# An antibody Fv against a gamma-butyrobetaine hydroxylase-like domain

The surface our binder covered was mostly strand: one stretch near the target's N-terminus, rich in charged and polar side chains, and a later one with several hydrophobic residues. The target was a gamma-butyrobetaine hydroxylase-like N-terminal domain-containing protein from Lacipirellulaceae, and the binder was an antibody Fv.

Target sequence: MSIISAPRDVQALRGESVLRIVWPDREDRLAFRFARGECQCAQCVNEWTGARILDPETVPLDITIEQMELVGAYAVRIHWSDGHQSGLYTWERLRKLGEQSTSSGSAS

Starting design: VH: EVQLVESGGGLVQPGGSLRLSCAASGYNVDDYYMNWVRQAPGKGLEWVGWISFYNGKTTYAADFKRRFTFSLDTSKSTAYLQMNSLRAEDTAVYYCAKNGGPLSIFLRGFDVWGQGTLVTVSS VL: DIQLTQSPSSLSASVGDRVTITCSASQDIYILLNWYQQKPGKAPKVLIYFADKLQSGVPSRFSGSGSGTDFTLTISSLQPEDFATYYCQQYNPSTSTFGQGTKVEIK

The two are predicted to dock like this:
């Protein structure tokens, strides 16, 4: 069983349109549009089937983060500029997204 | 250069009101919270709360929620602290301070402070 | 309702001494602890954020450690300009509190 340590920082870099996640052992950088398209809340994903309800191509190209808040000790809620704020990003989820971005060869 | 300048302190009677100002310059105020901290003579630091220039949201320490109100004039990059029903124990130097670093769920410490303004509550 | 308790409340030390100040939180605050230095008549100055990150421009003789509930500020070799009062602070979007302070006097 892998235990994901909490990050040391989670930053919204609006000038770069990047969510920067500083882990004890690595740093991940997620484009805002990518992170928004990967929201797992019930408005974005069917909880029972896992089928994506949100079409990632409908996410605005200029999407940005307006606010973030810590949820307990395990997640962040992100308030997006399109008004969406119902999804939680757990540390485990953010770690998986960071690993996916690195594997896909994105150079940002 | 980043600068915070408090003003509006002075002598006020118990039960009175006073409004403090914090004028900010030299940085993009929308990216940070403006914090208020007070220090009674010979005592430690006490956090009063913060206001966001970005959206006007506020958070107050529990002891101040009823009597203290934050507000903004965004055209002047100025934050205000309205203090009502003042008591002798509110006598303190009042500072404004900005948090460091970019927008984050983990807030860094206050990297720039004003010089403070003295409020004396005395009959 | 997070309370921070610093130890000691005051201390005297000589130039060159290693000084250690502790801060204990009433509940787990992860790494969200800052350290400040304040000299008489001046506003506080941040030394350390996120428990162990040195603020730009702060001398390397200052260091911080800890996570959870127990935190330490260390001055590895005390200098004459280091006599001051030191405060710890927990800070997150919902709340902040300061420790009661530790006064460091140089003999």

Every structure and binding change here came from computation, and none was measured. Numbering runs sequentially along each chain, with no antibody scheme. Each round tested one mutation on the working design, meaning the best so far.

## CDR-H3 and the CDR-L2 edge

We began with heavy-chain I105Q. The isoleucine made a backbone hydrogen bond with target V10 and nestled against V10, M68, E69, V76 and W91. In the prediction, glutamine appeared to impair binding. No reliable pose emerged, but a polar amide was probably ill suited to so hydrophobic a patch.

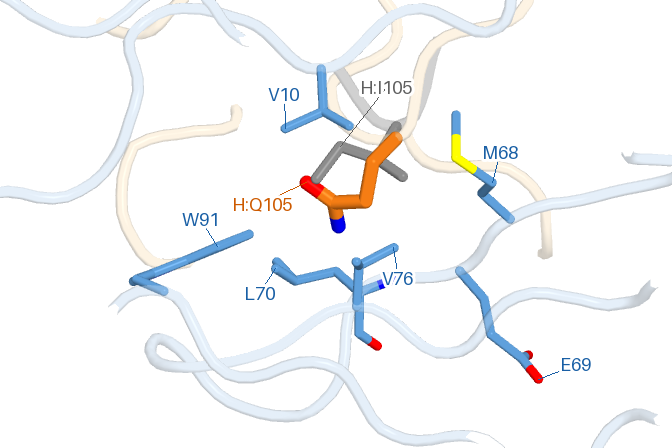
Heavy-chain I105Q near target V10, M68, V76 and W91, with the old side chain gray, the new one orange and target residues blue. In every panel, a dashed line is a polar contact in that particular model; the description keeps to bonds found in a majority of the models.

Round two tried heavy-chain I105F, replacing the same isoleucine on the same patch. Introduced into this binder, it was a predicted setback. Again the pose was uncertain. Being hydrophobic was apparently not enough, and the ring may have been too bulky.

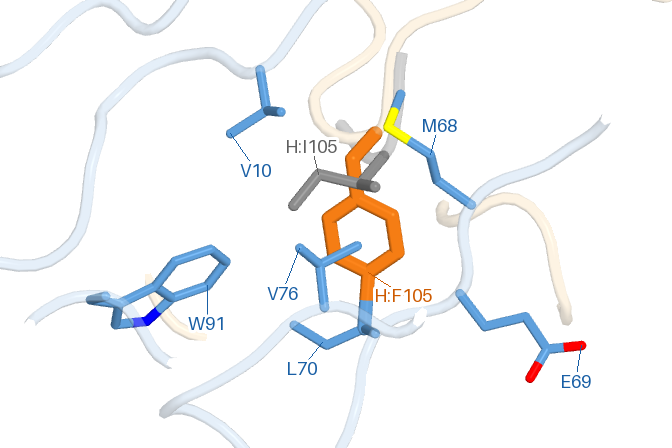
Heavy-chain I105F among target V10, M68, L70, V76 and W91.

Round three was light-chain K53R, at a lysine close to the similarly charged target R8. When it entered the working design, predicted binding improved, and we kept it. Arginine sat near R8 too, so the contacts did not explain the gain.

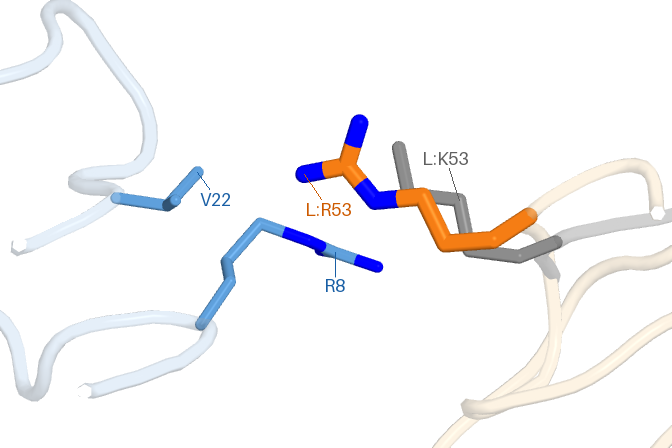
Light-chain K53R with target R8 and V22.

Round four, heavy-chain L103T, changed a leucine that lay against target A12 and hydrogen-bonded to it, backbone to backbone. Grafting it on loosened the modelled grip. Threonine held the backbone bond but lost the packing, suggesting that a longer hydrophobic side chain mattered here.

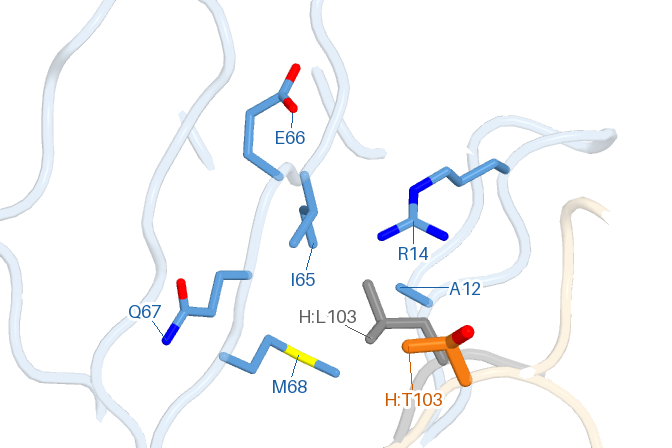
Heavy-chain L103T near target A12, R14 and I65.

Round five brought heavy-chain F106Y, where the phenylalanine rested on target R8, D9 and L70. It rendered the binder stickier in the model and was carried forward. Tyrosine packed on D9, and the pose shifted: heavy-chain Y32 now hydrogen-bonded to target Q11, and heavy-chain Y54 to target R14 and the E66 backbone. The benefit may have come from that resettling.

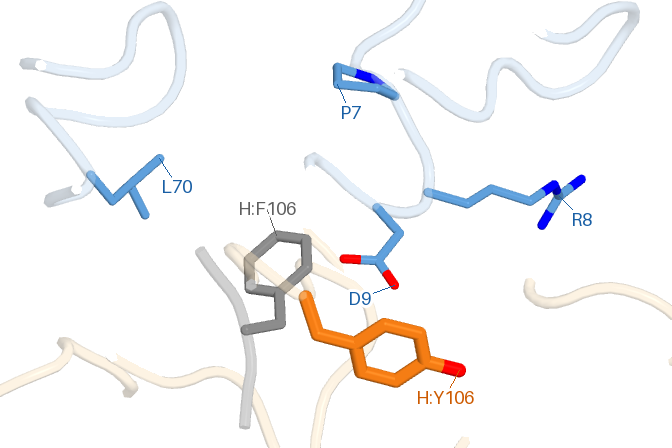
Heavy-chain F106Y beside target P7, R8, D9 and L70.

## CDR-L1 and the body of CDR-H3

Round six was light-chain L32Y, at a leucine touching target A73. The computed verdict: a much worse binder. Tyrosine kept that contact and added a hydrogen bond to the A73 backbone, but heavy-chain L107 and R108 lost their hold on target R8. Accommodating the ring may have cost more than the new bond repaid.

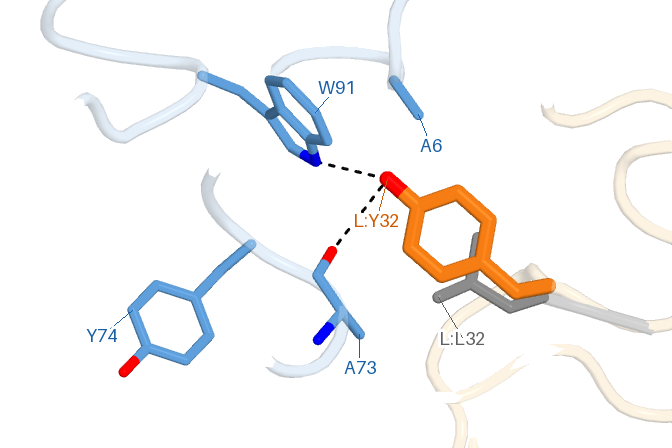
Light-chain L32Y near target A6, A73, Y74 and W91, with the old binder overlaid on the new pose.

In round seven, heavy-chain Y106L replaced the tyrosine lying on target D9. It appeared to impair modelled binding. Leucine only grazed R8 and D9, and neighboring heavy-chain L107 lost its backbone bond to R8. A flat ring probably covered this strand better than a branched chain could.

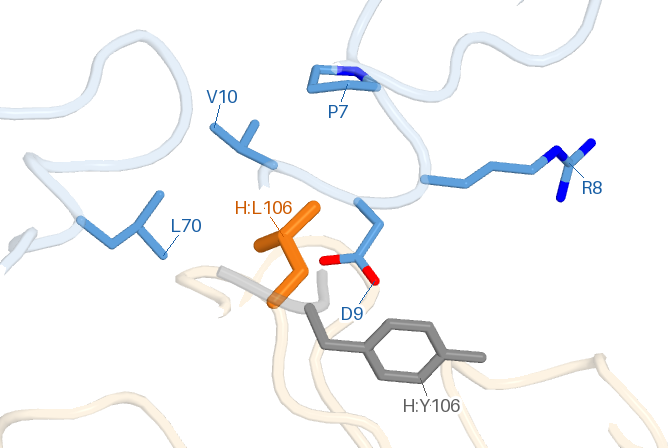
Heavy-chain Y106L along target P7, R8, D9, V10 and L70.

Round eight tested heavy-chain I105T. By now the isoleucine packed on target M68, E69, L70 and V76, still with its backbone bond to V10. For this binder, the mutation was a predicted setback. Threonine kept much of the packing and added a hydrogen bond to the V10 backbone, while the pose moved. As with glutamine, polarity may have been unwelcome here.

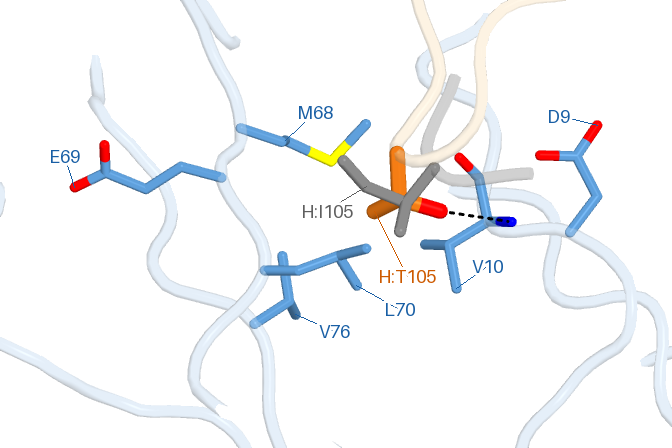
Heavy-chain I105T among target V10, M68, E69, L70 and V76.

Round nine was heavy-chain G101L, at a glycine that just brushed target M68. With leucine in the working design, predicted binding was greatly weakened. The new side chain scarcely reached target R14, the pose shifted, and hydrogen bonds to target Q11 and E66 disappeared. Perhaps the loop needed glycine's backbone freedom.

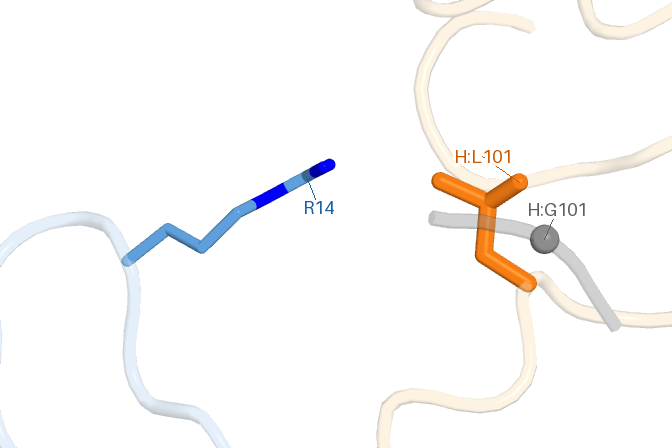
Heavy-chain G101L near target R14, with the old binder overlaid on the new pose.

## Across the heavy-chain loops

In round ten, heavy-chain Y54G removed the CDR-H2 tyrosine that hydrogen-bonded to target R14 and the E66 backbone. Grafting it on sharply loosened the predicted grip. Glycine made no lasting contact, and bonds to target Q11 and R8 went as well. The tyrosine had probably steadied this end of the interface.

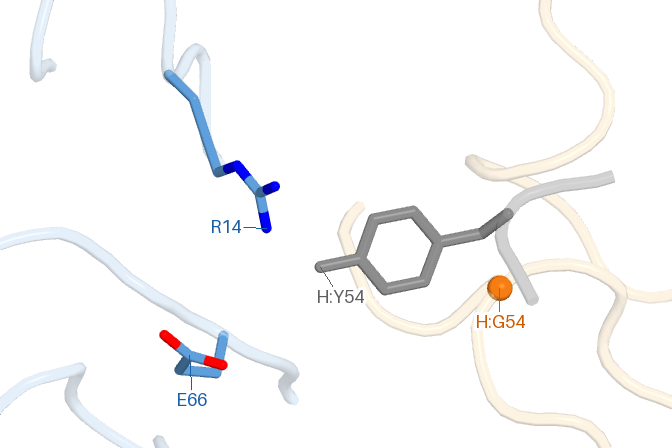
Heavy-chain Y54G opposite target R14 and E66.

Round eleven, heavy-chain R108K, altered an arginine that packed against target R8 despite their shared charge. It left the binder less sticky in the model. Lysine had no stable contact with the target. Arginine's flat guanidinium group can stack on another arginine, which might explain why charge alone was no substitute.

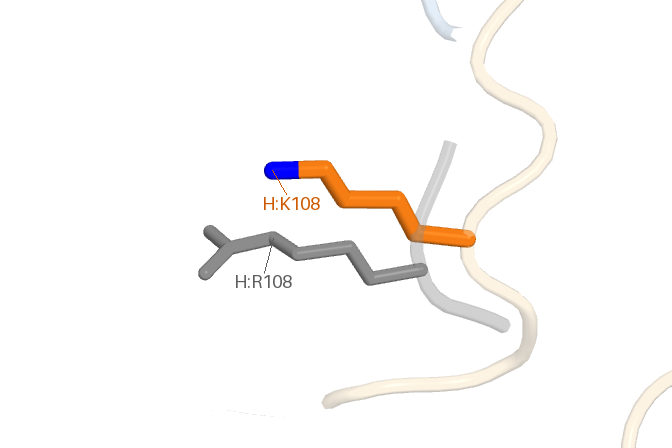
Heavy-chain R108K, with the old binder overlaid on the new pose and no target residue near enough to draw.

Round twelve tried heavy-chain G101S, at the glycine skimming target M68. The prediction: a far worse binder. Serine found no steady partner, the pose moved, and hydrogen bonds to target Q11, R14 and E66 were lost. Since small and large replacements both fared badly, loop shape seemed the likely cause.

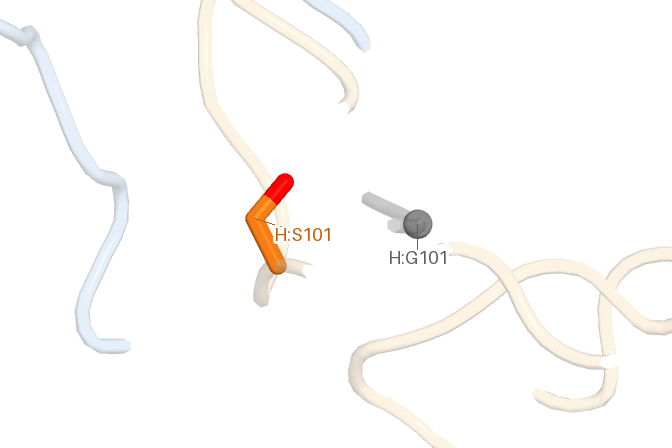
Heavy-chain G101S, with the old binder overlaid on the new pose and no target residue within drawing range.

Round thirteen was heavy-chain S104M, where the serine hydrogen-bonded to target D9. It appeared to have essentially no effect on computed binding, so serine stayed. Methionine packed on D9 and Q11, and heavy-chain R108 gained a salt bridge to D9. These contacts may have offset the lost bond.

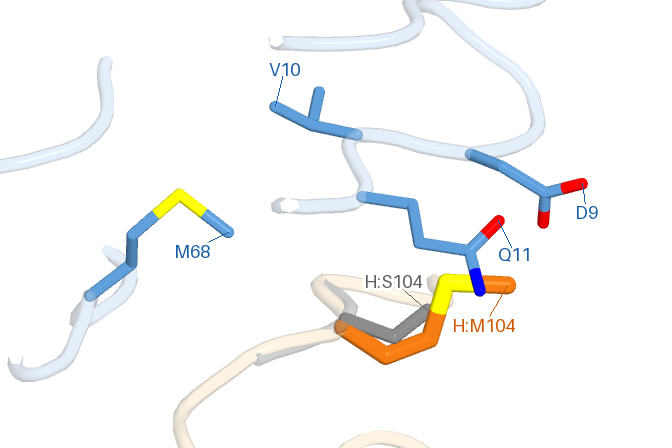
Heavy-chain S104M beside target D9, V10, Q11 and M68.

Round fourteen, heavy-chain Y32T, changed a CDR-H1 tyrosine that hydrogen-bonded to target D9 and Q11. Introduced here, it was a major predicted setback. Threonine made no consistent contact, and heavy-chain S104 also let go of D9. Its hydroxyl was presumably on too short a side chain to reach the strand.

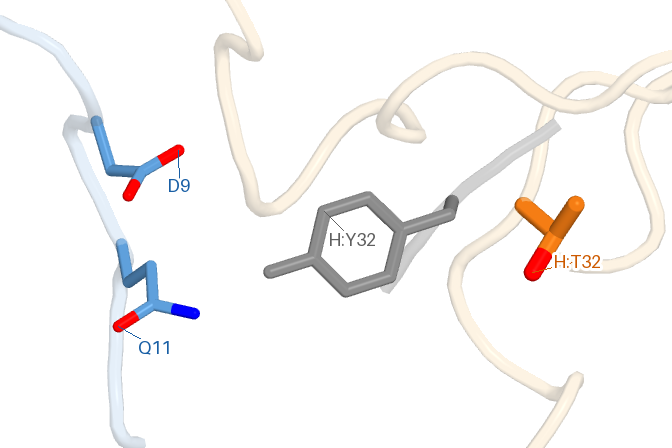
Heavy-chain Y32T facing target D9 and Q11.

Round fifteen took up heavy-chain I105A, at the isoleucine bonded to the target V10 backbone and packed on M68, E69, L70 and V76. When alanine went into the working design, predicted binding improved, and we kept it. The backbone bond survived, with packing on V10 and L70. As the pose shifted, heavy-chain D31 gained a salt bridge to target R14 and heavy-chain P102 settled on target Q11 and L13, though heavy-chain Y32 and Y54 gave up hydrogen bonds.

Set beside glutamine, phenylalanine and threonine, this suggested that a small nonpolar residue let the loop seat best.

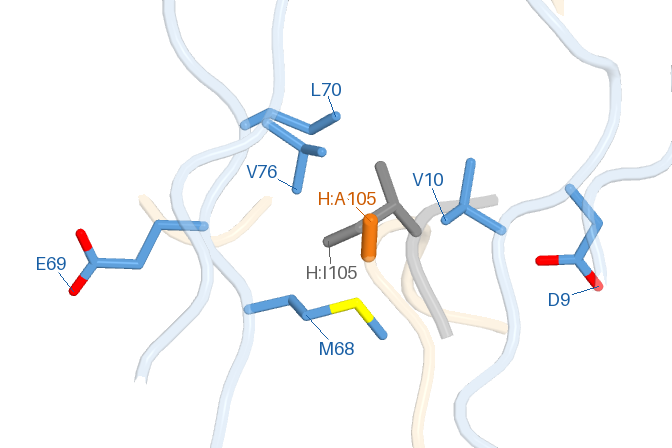
Heavy-chain I105A with target V10, M68, E69, L70 and V76.

## Where the light chain meets CDR-H3

Round sixteen was light-chain I31V, at an isoleucine leaning on target R8. Grafting it on greatly loosened the modelled grip. Valine no longer held R8, and heavy-chain Y106 lost its packing there too. That extra carbon may have helped position the arginine for both chains.

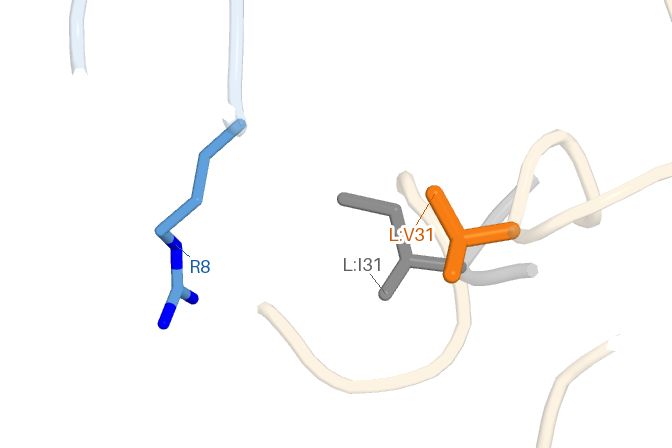
Light-chain I31V next to target R8.

In round seventeen, light-chain P93I replaced a CDR-L3 proline with no regular target contact. It made the binder about as sticky as before in the model, and proline stayed. Isoleucine only skimmed target Q67 and M68, probably too lightly to matter.

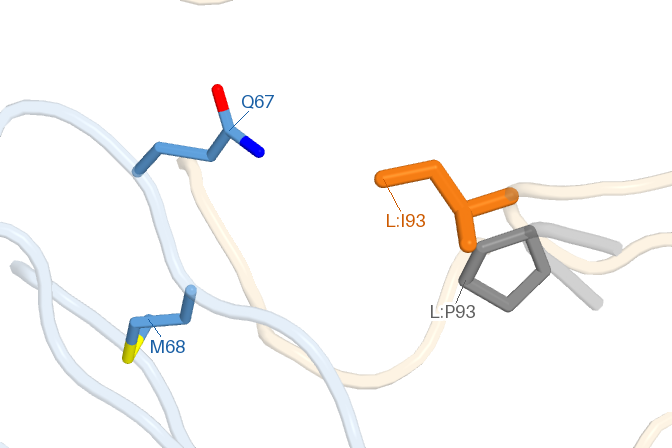
Light-chain P93I near target Q67 and M68.

Round eighteen tested heavy-chain Y106V. The tyrosine now hydrogen-bonded to the target P7 backbone and lay across P7, R8, D9 and L70. The computed outcome: a much worse binder. Valine touched only V10 and L70, and the light chain lost contacts with P7 and R8, including its salt bridge. As with leucine, the missing ring seemed the likely cause.

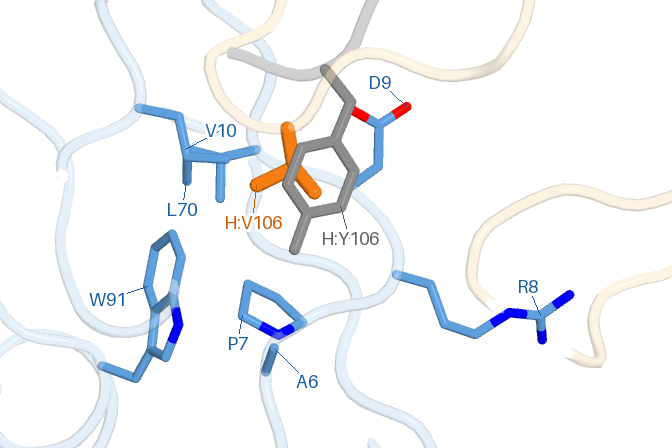
Heavy-chain Y106V with target P7, R8, D9, V10 and L70.

## The whole interface

The best design carried light-chain K53R, heavy-chain F106Y and heavy-chain I105A. It was predicted to bind far better than the start, with a confidently modelled interface.

Final design: VH: EVQLVESGGGLVQPGGSLRLSCAASGYNVDDYYMNWVRQAPGKGLEWVGWISFYNGKTTYAADFKRRFTFSLDTSKSTAYLQMNSLRAEDTAVYYCAKNGGPLSAYLRGFDVWGQGTLVTVSS VL: DIQLTQSPSSLSASVGDRVTITCSASQDIYILLNWYQQKPGKAPKVLIYFADRLQSGVPSRFSGSGSGTDFTLTISSLQPEDFATYYCQQYNPSTSTFGQGTKVEIK

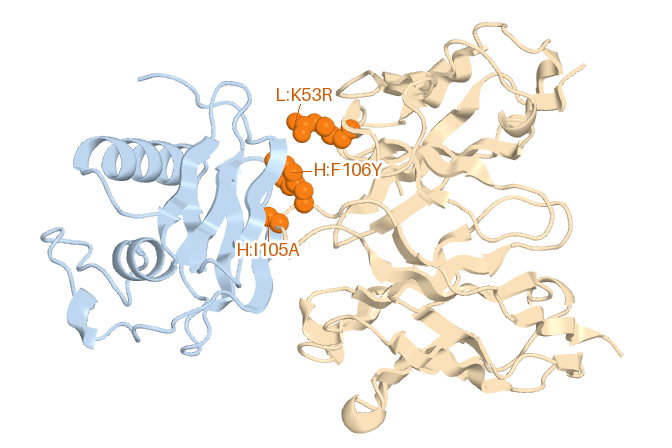
The final complex, with the target pale blue, the binder pale orange and side chains that differ from the start as orange spheres.

So what did this target want? The predictions favored CDR-H3 running along its early strand, with backbone bonds to target V10 and A12. In that heavy-chain loop, they favored glycine at 101, leucine over threonine at 103, small nonpolar alanine at 105, an aromatic ring at 106, preferably tyrosine, and arginine over lysine at 108. Heavy-chain 104 accepted either serine or methionine.

Around the loop, they favored the long polar reach of heavy-chain Y32 and Y54. Target R8 was best served by light-chain I31 for packing and arginine at light-chain 53, alongside the salt bridge from light-chain D52, which was never varied.

The predictions argued against adding a side chain at heavy-chain 101, polarity or extra bulk at heavy-chain 105, tyrosine at light-chain 32, and trimming the tyrosines or the isoleucine beside target R8. An added hydrogen bond was no guarantee of better predicted binding, so each mutation had to be judged across the whole interface.